The target was a winged helix-turn-helix transcriptional regulator from Candidatus Competibacteraceae bacterium; the stretch modelled may be a single domain of it.

Target sequence: MLIKSDYPSDKSGNAEYLLDRSNESLWCDGREIKLRPKLYILLDYMIKNPMRLLTLDELLNKVWPDAYVSPEIIKTYVHDLRKILHDDPDNPRFIVTVRRRGYTFIGRIAIKPAPVEGRPHTHDDPGFHF

Starting nanobody, numbered sequentially along the chain as shown: QVQLQESGGGLVQAGGSLRLSCTASGRTDSIFAMGWFRQAPGKEREFVATVLWRVGIPDYADSVKGRFTISRDNAKNTVYLQMNSLKPEDTAVYYCAATTTGKYGSASDYQYWGQGTQVTVSS

The two are predicted to dock like this:
């Protein structure tokens, strides 16, 4: 069920974005943009944790928990998200850079909920990818 | 199109406290960050503290961390700088500044400035 009435009705004419958790994609103006896995994880995490500092360490631990990577990789991924969101870092509507510390998500993106799942089995479910 | 007015400067003994205020007027809906810079005689203007307007996240120069606290009151369009444990090296003219862009790290990132308020810390 879509909840279209929850969007702000202002005069800015903001594009409506919808995060589709089932398909790991972002919808914008009727177009579906498939997100590669790490980019989806980053955006989903930001949307769920708005209006607070997301430190480089916190983001590394959430998006790359099993890899030893430089914090500079986050900069690349944020650049890619900004490109997809048409977000200008000098006039941000979605992602704010907090100098030397990390990022804050200030935008609003609706979430299309995933279908209700049954209890997962560790050995029975075909097609699971973790 | 943003006007800034500072208040609260003065003379104080070392170890003392002062609270600066800066009120914004005009097109304040465009403010991204507000903060404070200071300039001592013969020195360049230096960053002191800033706060991101919407989210309230502060940033401080290393020289003032733990002693100064920046805060904002969005309803009054006002930013405050609480300065505790003042030292003679804190003596300077303090300028309120505002930026309407997403950059806020150096003086060149700020488009709007107050006229400054003198802070003098005597030993």
């Amino acid at each position: 069920m879509l909840i279209k009435s929850d969007y702000p009705s202002d005069k800015s004419g903001n594009a409506e974005y919808l995060l589709d958790r089932s398909n790991e994609s972002l919808w914008c103006d009727g177009r579906e943009i498939k997100l590669r896995p790490k980019l989806y994880i980053l955006l989903d995490y930001m949307i769920k944790n708005p209006m607070r500092l997301l430190t480089l360490d916190e983001l590394l631990n959430k998006v790359w928990p099993d890899a030893y990577v430089s914090p500079e990789i986050i900069k690349t991924y944020v650049h890619d998200l900004r490109k997809i969101l048409h977000d200008d870092p000098d006039n941000p509507r979605f992602i704010v850079t907090v100098r030397r510390r990390g990022y804050t998500f200030i935008g609003r993106i609706a979430i299309k909920p995933a279908p209700v799942e049954g209890r997962p089995h560790t050995h029975d479910d075909p097609g699971f990818h973790f | 199109q943003v006007q800034l007015q500072e208040s609260g400067g003065g003379l104080v003994q070392a170890g003392g406290s002062l609270r600066l205020s800066c009120t914004a007027s005009g097109r304040t809906d465009s403010i991204f960050a507000m903060g404070w810079f200071r300039q001592a005689p013969g020195k360049e203007r230096e960053f002191v503290a800033t706060v991101l307007w919407r989210v309230g996240i502060p940033d401080y120069a290393d020289s003032v961390k733990g002693r100064f606290t920046i805060s904002r009151d969005n309803a009054k369009n006002t930013v405050y700088l609480q300065m505790n444990s003042l030292k003679p090296e804190d003596t300077a003219v303090y300028y309120c500044a505002a930026t309407t862009t997403g950059k806020y790290g150096s003086a060149s990132d700020y488009q709007y400035w107050g006229q400054g308020t003198q802070v003098t810390v005597s030993s």

Every structure and outcome below was computed, not measured, and experiments might disagree.

The first variant, built on the starting nanobody as its template, paired D59H in the second binding loop (CDR2) with G105N in the third (CDR3), and its predicted affinity fell sharply. In the template, the binder's D59 formed salt bridges with the target's R99 and R100, while G105 made only slight contact with R99. The variant could not be placed reliably, so its new contacts are unknown. A likely factor is that histidine, mostly neutral, cannot replace an acid facing two arginines. The template stayed as it was.

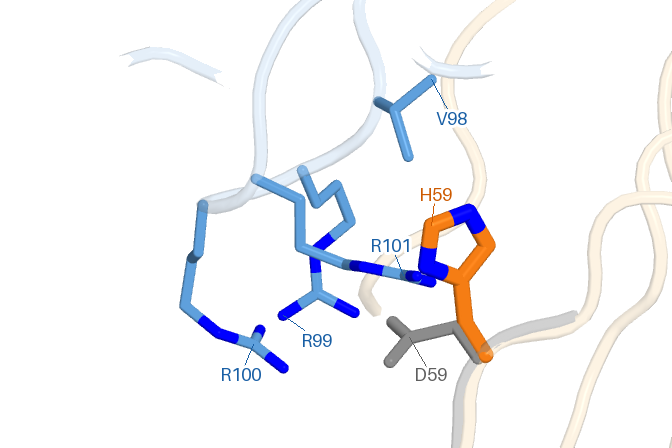
D59H beside target residues V98, R99, R100 and R101, with the old side chain in gray, the new one in orange and the target in blue, the variant laid onto the earlier design's pose. Dashes in these pictures mark polar contacts in a single prediction; the discussion ignores those that don't recur across predictions.

Next came D59Y in CDR2 together with G102L in CDR3, and again predicted affinity dropped by a wide margin. D59 had the same two arginine partners as before, and the backbone of G102 hydrogen-bonded to the backbone of the target's D90. No trustworthy placement came out for either new side chain. Tyrosine is uncharged, so losing the acid opposite R99 and R100 may again have mattered, though G102L could have contributed as much. The template did not change.

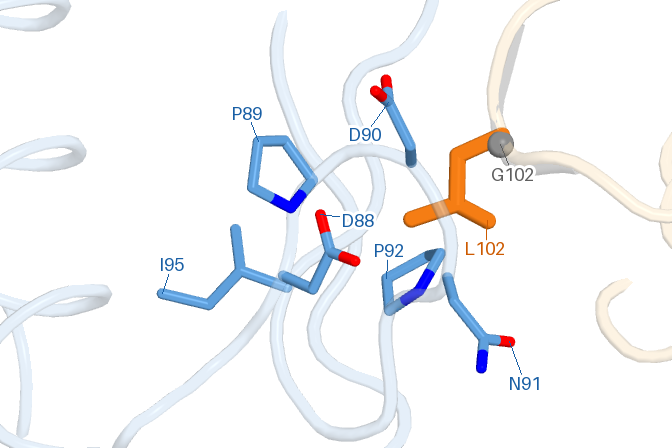
G102L near target residues D88, P89, D90, N91, P92 and I95, the variant laid onto the earlier design's pose.

The following variant carried I57Q in CDR2 and K103Y in CDR3; its predicted affinity was far below the template's. I57 had packed against the target's L53, V98 and T104, and K103 had formed a salt bridge with D90. The model gave no dependable view of what replaced those contacts. Glutamine is polar, which probably suits a largely greasy patch poorly, but the loss of the lysine's charge was tested at the same time. The starting nanobody remained the template.

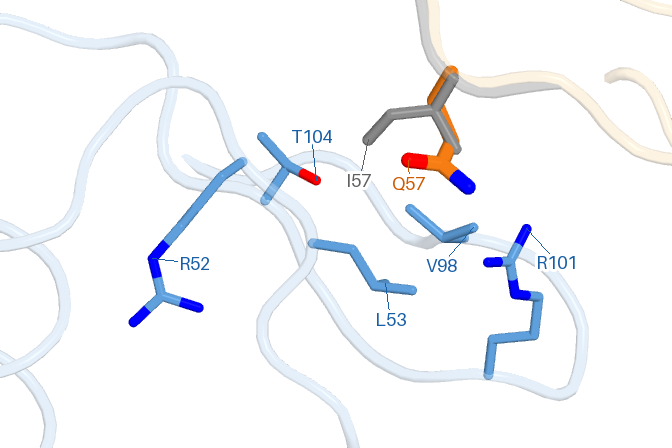
I57Q near target residues R52, L53, V98, R101 and T104, the variant laid onto the earlier design's pose.

Two CDR3 glycines were then altered in one variant, G102D and G105A, and predicted affinity fell steeply. The backbone of G102 held D90 through a hydrogen bond, whereas G105 did little more than graze R99. The variant's own pose was too uncertain to read. An acid at 102 would sit close to the target's D90, and repulsion between like charges is a plausible reason. The template was kept.

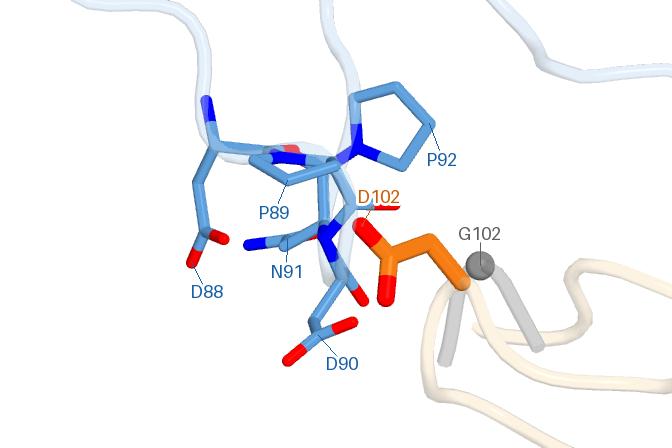
G102D near target residues D88, P89, D90, N91 and P92, the variant laid onto the earlier design's pose.

F32Y in CDR1 and R54K in CDR2 were tried together, and predicted affinity rose. F32 had packed on the target's P92 and V96; Y32 kept P92, gave up V96 and used its side chain to hydrogen-bond the backbone of T97. R54 had packed on I106 and bonded to its backbone, while K54 turned to N91 and the backbone of P92, with a hydrogen bond to each. Elsewhere, L52 now packed on V98 and V55 exchanged M51 for V96. The K103 salt bridge with D90 disappeared, though the backbone of G102 still hydrogen-bonded D90. Tyrosine's added hydroxyl plausibly helped, but the two changes were not separated. This variant became the template.

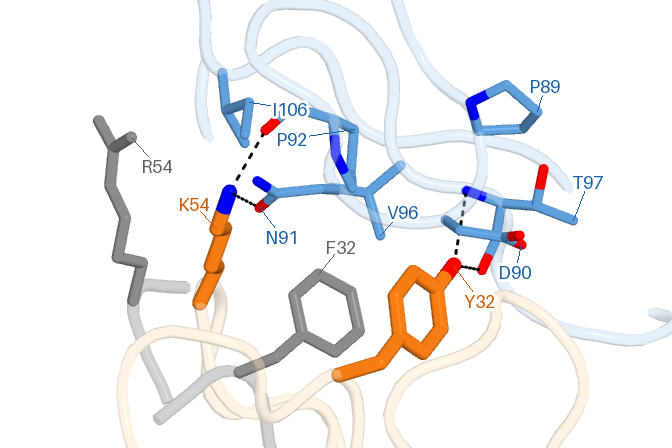
F32Y and R54K near target residues P89, D90, N91, P92, V96, T97 and I106.

On that new template, V55D and I57V, both in CDR2, were combined, and predicted affinity fell sharply. V55 had packed on V96 and T104, and I57 on L53 and V98. The variant's contacts could not be resolved with confidence. Putting a charged acid among mostly nonpolar neighbors is a likely cost, although the smaller valine at 57 may also have played a part. The template carried on unchanged.

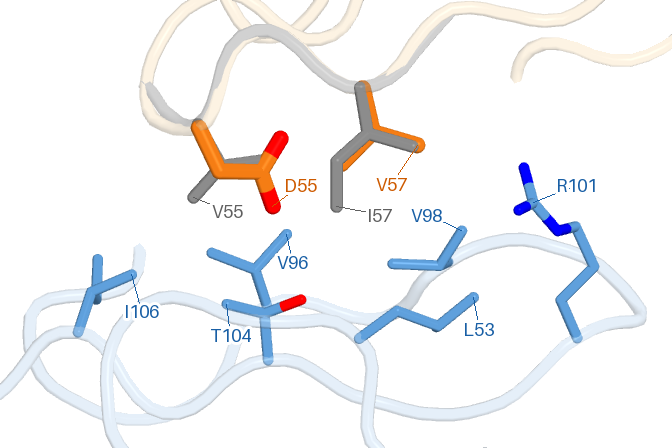
V55D and I57V near target residues L53, V96, V98, R101, T104 and I106, the variant laid onto the earlier design's pose.

Another pair joined S30R in CDR1 to L52I in CDR2, and predicted affinity rose. S30 had no lasting contact with the target; R30 formed a salt bridge with D88 and packed on N91. L52 had packed on V98 alone, while I52 packed on both V96 and V98. The opposite charges of arginine and D88 offer one plausible reason, but the share owed to each change is unknown. The variant became the template.

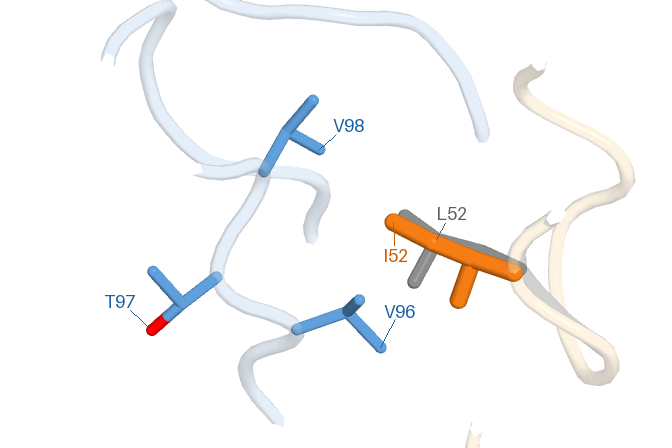
L52I near target residues V96, T97 and V98.

Y32F and I52L, which restored the starting residues at those two positions, were tested next, and predicted affinity fell sharply. F32 packed on P92 and V96 but lost the hydrogen bond to the T97 backbone, which phenylalanine, lacking a hydroxyl, probably could not replace. L52 only grazed V96 and V98. The effects spread: K54 lost its bonds to N91 and P92, and V55 moved from V96 back to M51. D59 gained a salt bridge with R99, and G102 regained its backbone-to-backbone bond with D90, yet neither made up the difference. The template, with Y32 and I52, stayed in place.

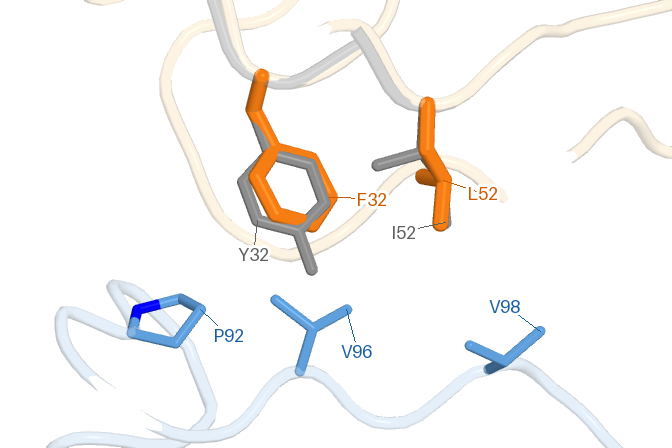
Y32F and I52L near target residues P92, V96 and V98, the old binder laid onto the new pose.

With Y32R in CDR1 and I57T in CDR2, predicted affinity again came out far lower. Y32 had contributed its packing on P92 and its bond to T97, and I57 its packing on L53 and V98. Neither replacement could be located reliably. Threonine is smaller and more polar than isoleucine, which may have weakened the greasy contact, but arginine at 32 is an equally open suspect. The template was retained.

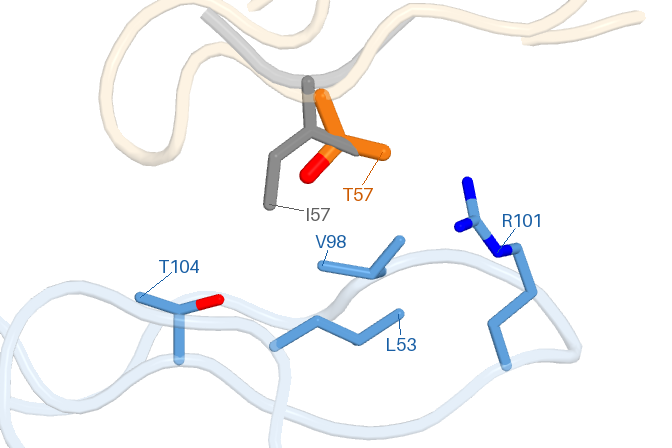
I57T near target residues L53, V98, R101 and T104, the variant laid onto the earlier design's pose.

R30I and Y32S, both in CDR1, made up the next variant, whose predicted affinity fell sharply. The template's R30 paired with D88 and packed on N91, while Y32 touched P92 and bonded to the T97 backbone. The model was unsure where the new side chains lay. Serine has no aromatic ring with which to cover P92, a probable handicap, and isoleucine cannot supply arginine's charge. The template was left alone.

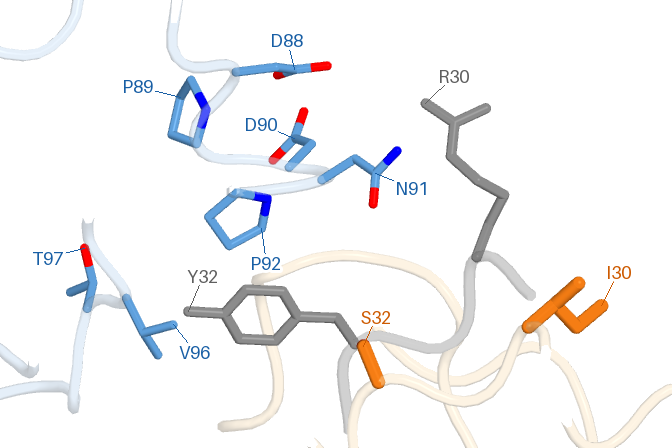
R30I and Y32S near target residues D88, P89, D90, N91, P92, V96 and T97.

G102N and G105E then changed two CDR3 glycines at once, and predicted affinity rose. N102 packed on P89 while its backbone kept the hydrogen bond to D90. At 105, where glycine had only skimmed R99, the glutamate packed on R99 and R100 and formed a salt bridge with R100. D59 also gained a salt bridge with R100. Added negative charge beside two arginines is a sensible explanation, though N102 arrived in the same step. The variant became the template; in it, R30 packed on N91 but no longer paired with D88.

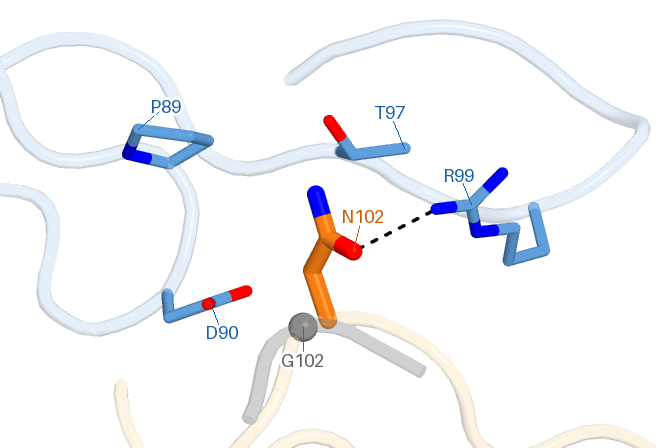
G102N near target residues P89, D90, T97 and R99.

R30N in CDR1 and E105Y in CDR3 were combined next, and predicted affinity dropped far below the template's. N30 merely brushed D90 and N91, where R30 had packed on N91. Y105 still packed on R100, but the contact with R99 and the salt bridge were gone, and D59 lost its salt bridge with R100 too. Tyrosine's lack of charge probably counted against it here. The template held.

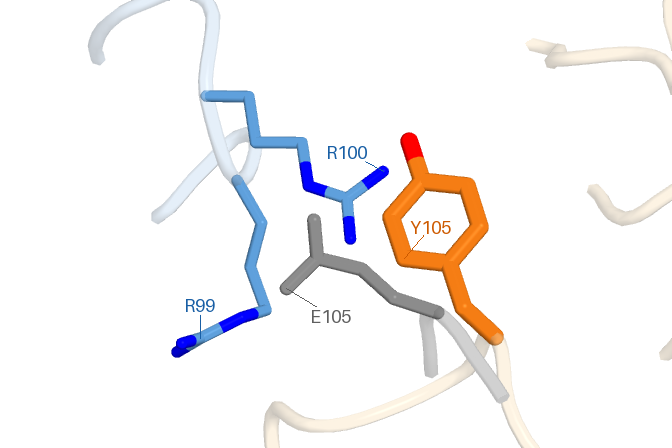
E105Y near target residues R99 and R100.

Y32K in CDR1 and K54L in CDR2 formed another variant, and predicted affinity fell sharply. Y32 had packed on D90 and P92 and bonded to the T97 backbone; K32 kept only a hydrogen bond to the backbone of D90. K54 had bonded to N91 and the P92 backbone, whereas L54 packed on I106. The whole binder shifted, costing R30 its packing on N91, I52 its contact with V96 and D59 its salt bridge with R100. Leucine's side chain cannot hydrogen-bond, which may explain part of the loss. The template was not replaced.

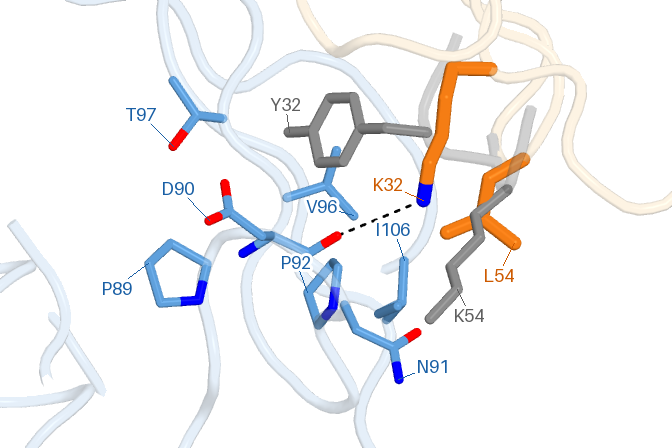
Y32K and K54L near target residues P89, D90, N91, P92, V96, T97 and I106.

Y32W in CDR1 was then paired with T100R in CDR3, and predicted affinity fell sharply. W32 packed on P92 but lost D90 and the T97 backbone bond, suggesting that an aromatic ring alone is not enough at this position. T100 had only lightly met D90, and the binder's new arginine found no lasting partner. D59 switched its salt bridge from the target's R100 to R101, and N102 gained a hydrogen bond to D90, while I52 lost V96 and K54 lost N91. The template stood.

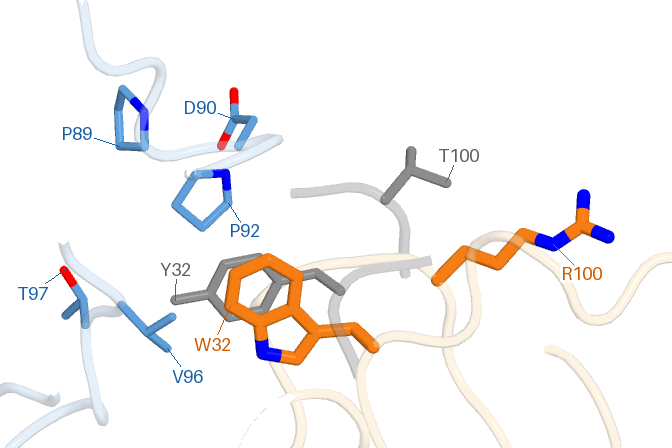
Y32W and T100R near target residues P89, D90, P92, V96 and T97.

R30M in CDR1 and Y104K in CDR3 were tried together, and predicted affinity was again much lower. R30 had packed on N91, and Y104 had packed on R99 while its side chain hydrogen-bonded that residue's backbone. The variant's arrangement could not be trusted. Lysine would bring positive charge close to the target's R99, a plausible source of repulsion, but R30M was not tested apart from it. The template was unchanged.

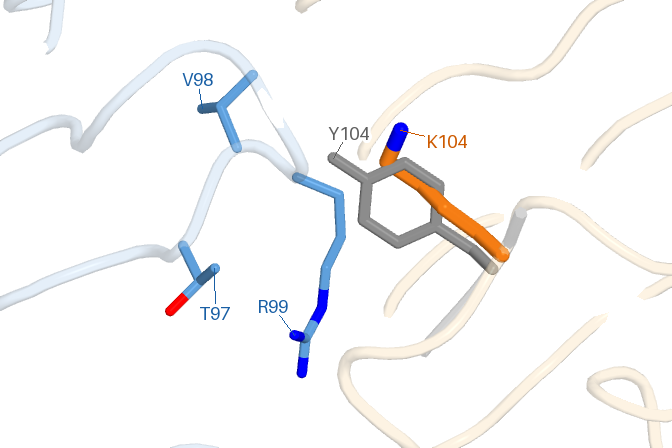
Y104K near target residues T97, V98 and R99, the variant laid onto the earlier design's pose.

The last variant put two lysines into CDR3, T101K and E105K, and predicted affinity fell sharply. T101 had packed on D90, and E105 had packed on R99 and R100 with a salt bridge to R100. The new contacts were not resolved. Reversing the charge at 105 would set lysine against two arginines, a likely reason, although the part played by T101K remains unknown. The template was kept.

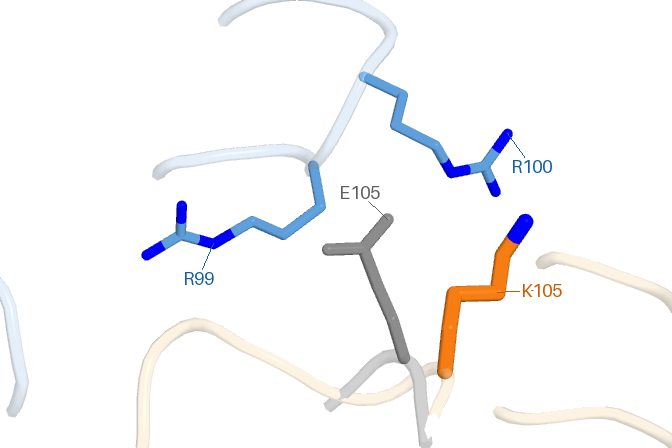
E105K near target residues R99 and R100, the variant laid onto the earlier design's pose.

The best design was therefore the variant that introduced G102N and G105E. It carried six changes from the start, S30R, F32Y, L52I, R54K, G102N and G105E, and its predicted affinity was far higher than the starting nanobody's.

Final design: QVQLQESGGGLVQAGGSLRLSCTASGRTDRIYAMGWFRQAPGKEREFVATVIWKVGIPDYADSVKGRFTISRDNAKNTVYLQMNSLKPEDTAVYYCAATTTNKYESASDYQYWGQGTQVTVSS

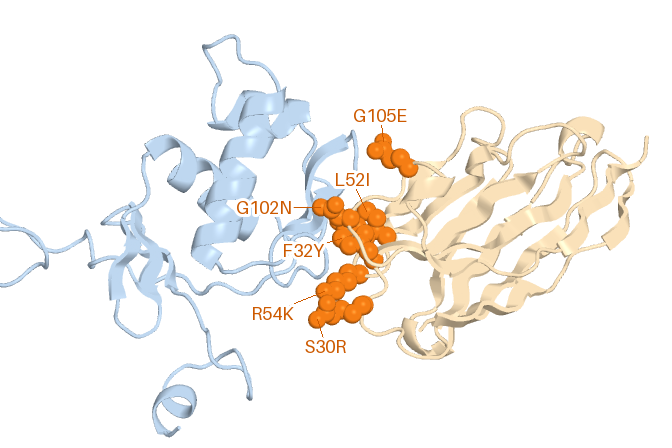
The whole final complex, with the target in pale blue, the binder in pale orange and the side chains that differ from the start shown as orange spheres.

The predictions favor a binder that meets this target's R99 and R100 with negative charge. Acids at 59 and 105 did this in the final design, and every replacement tried at 59 (histidine, tyrosine) or at 105 once glutamate was there (tyrosine, lysine) came with a sharp fall. Next to them, Y104 is worth keeping for its hold on R99; lysine there fared badly.

Around L53, V96, V98 and T104, the predictions favor nonpolar side chains: isoleucine at 52 and 57, valine at 55. Glutamine, threonine and even valine at 57 were all in variants that fell, as was aspartate at 55.

Position 32 appears to want tyrosine, which combines packing on P92 with a bond to the T97 backbone. Phenylalanine, tryptophan, serine, arginine and lysine all did worse in their pairings. Lysine at 54, reaching N91 and P92, and arginine at 30, packing on N91, belonged to the favored set; leucine at 54 and isoleucine, asparagine or methionine at 30 did not. Near P89 and D90, asparagine at 102 was favored, while leucine and aspartate there accompanied losses. The K103 salt bridge with D90 seems dispensable, since predicted affinity rose in the variant that lost it.

What to avoid, then, is positive charge facing R99 and R100, polar or charged groups in the greasy patch, and an acid pressed against D90. Because changes were always tested in pairs, each of these single-position lessons is a well-supported suspicion, not an isolated effect.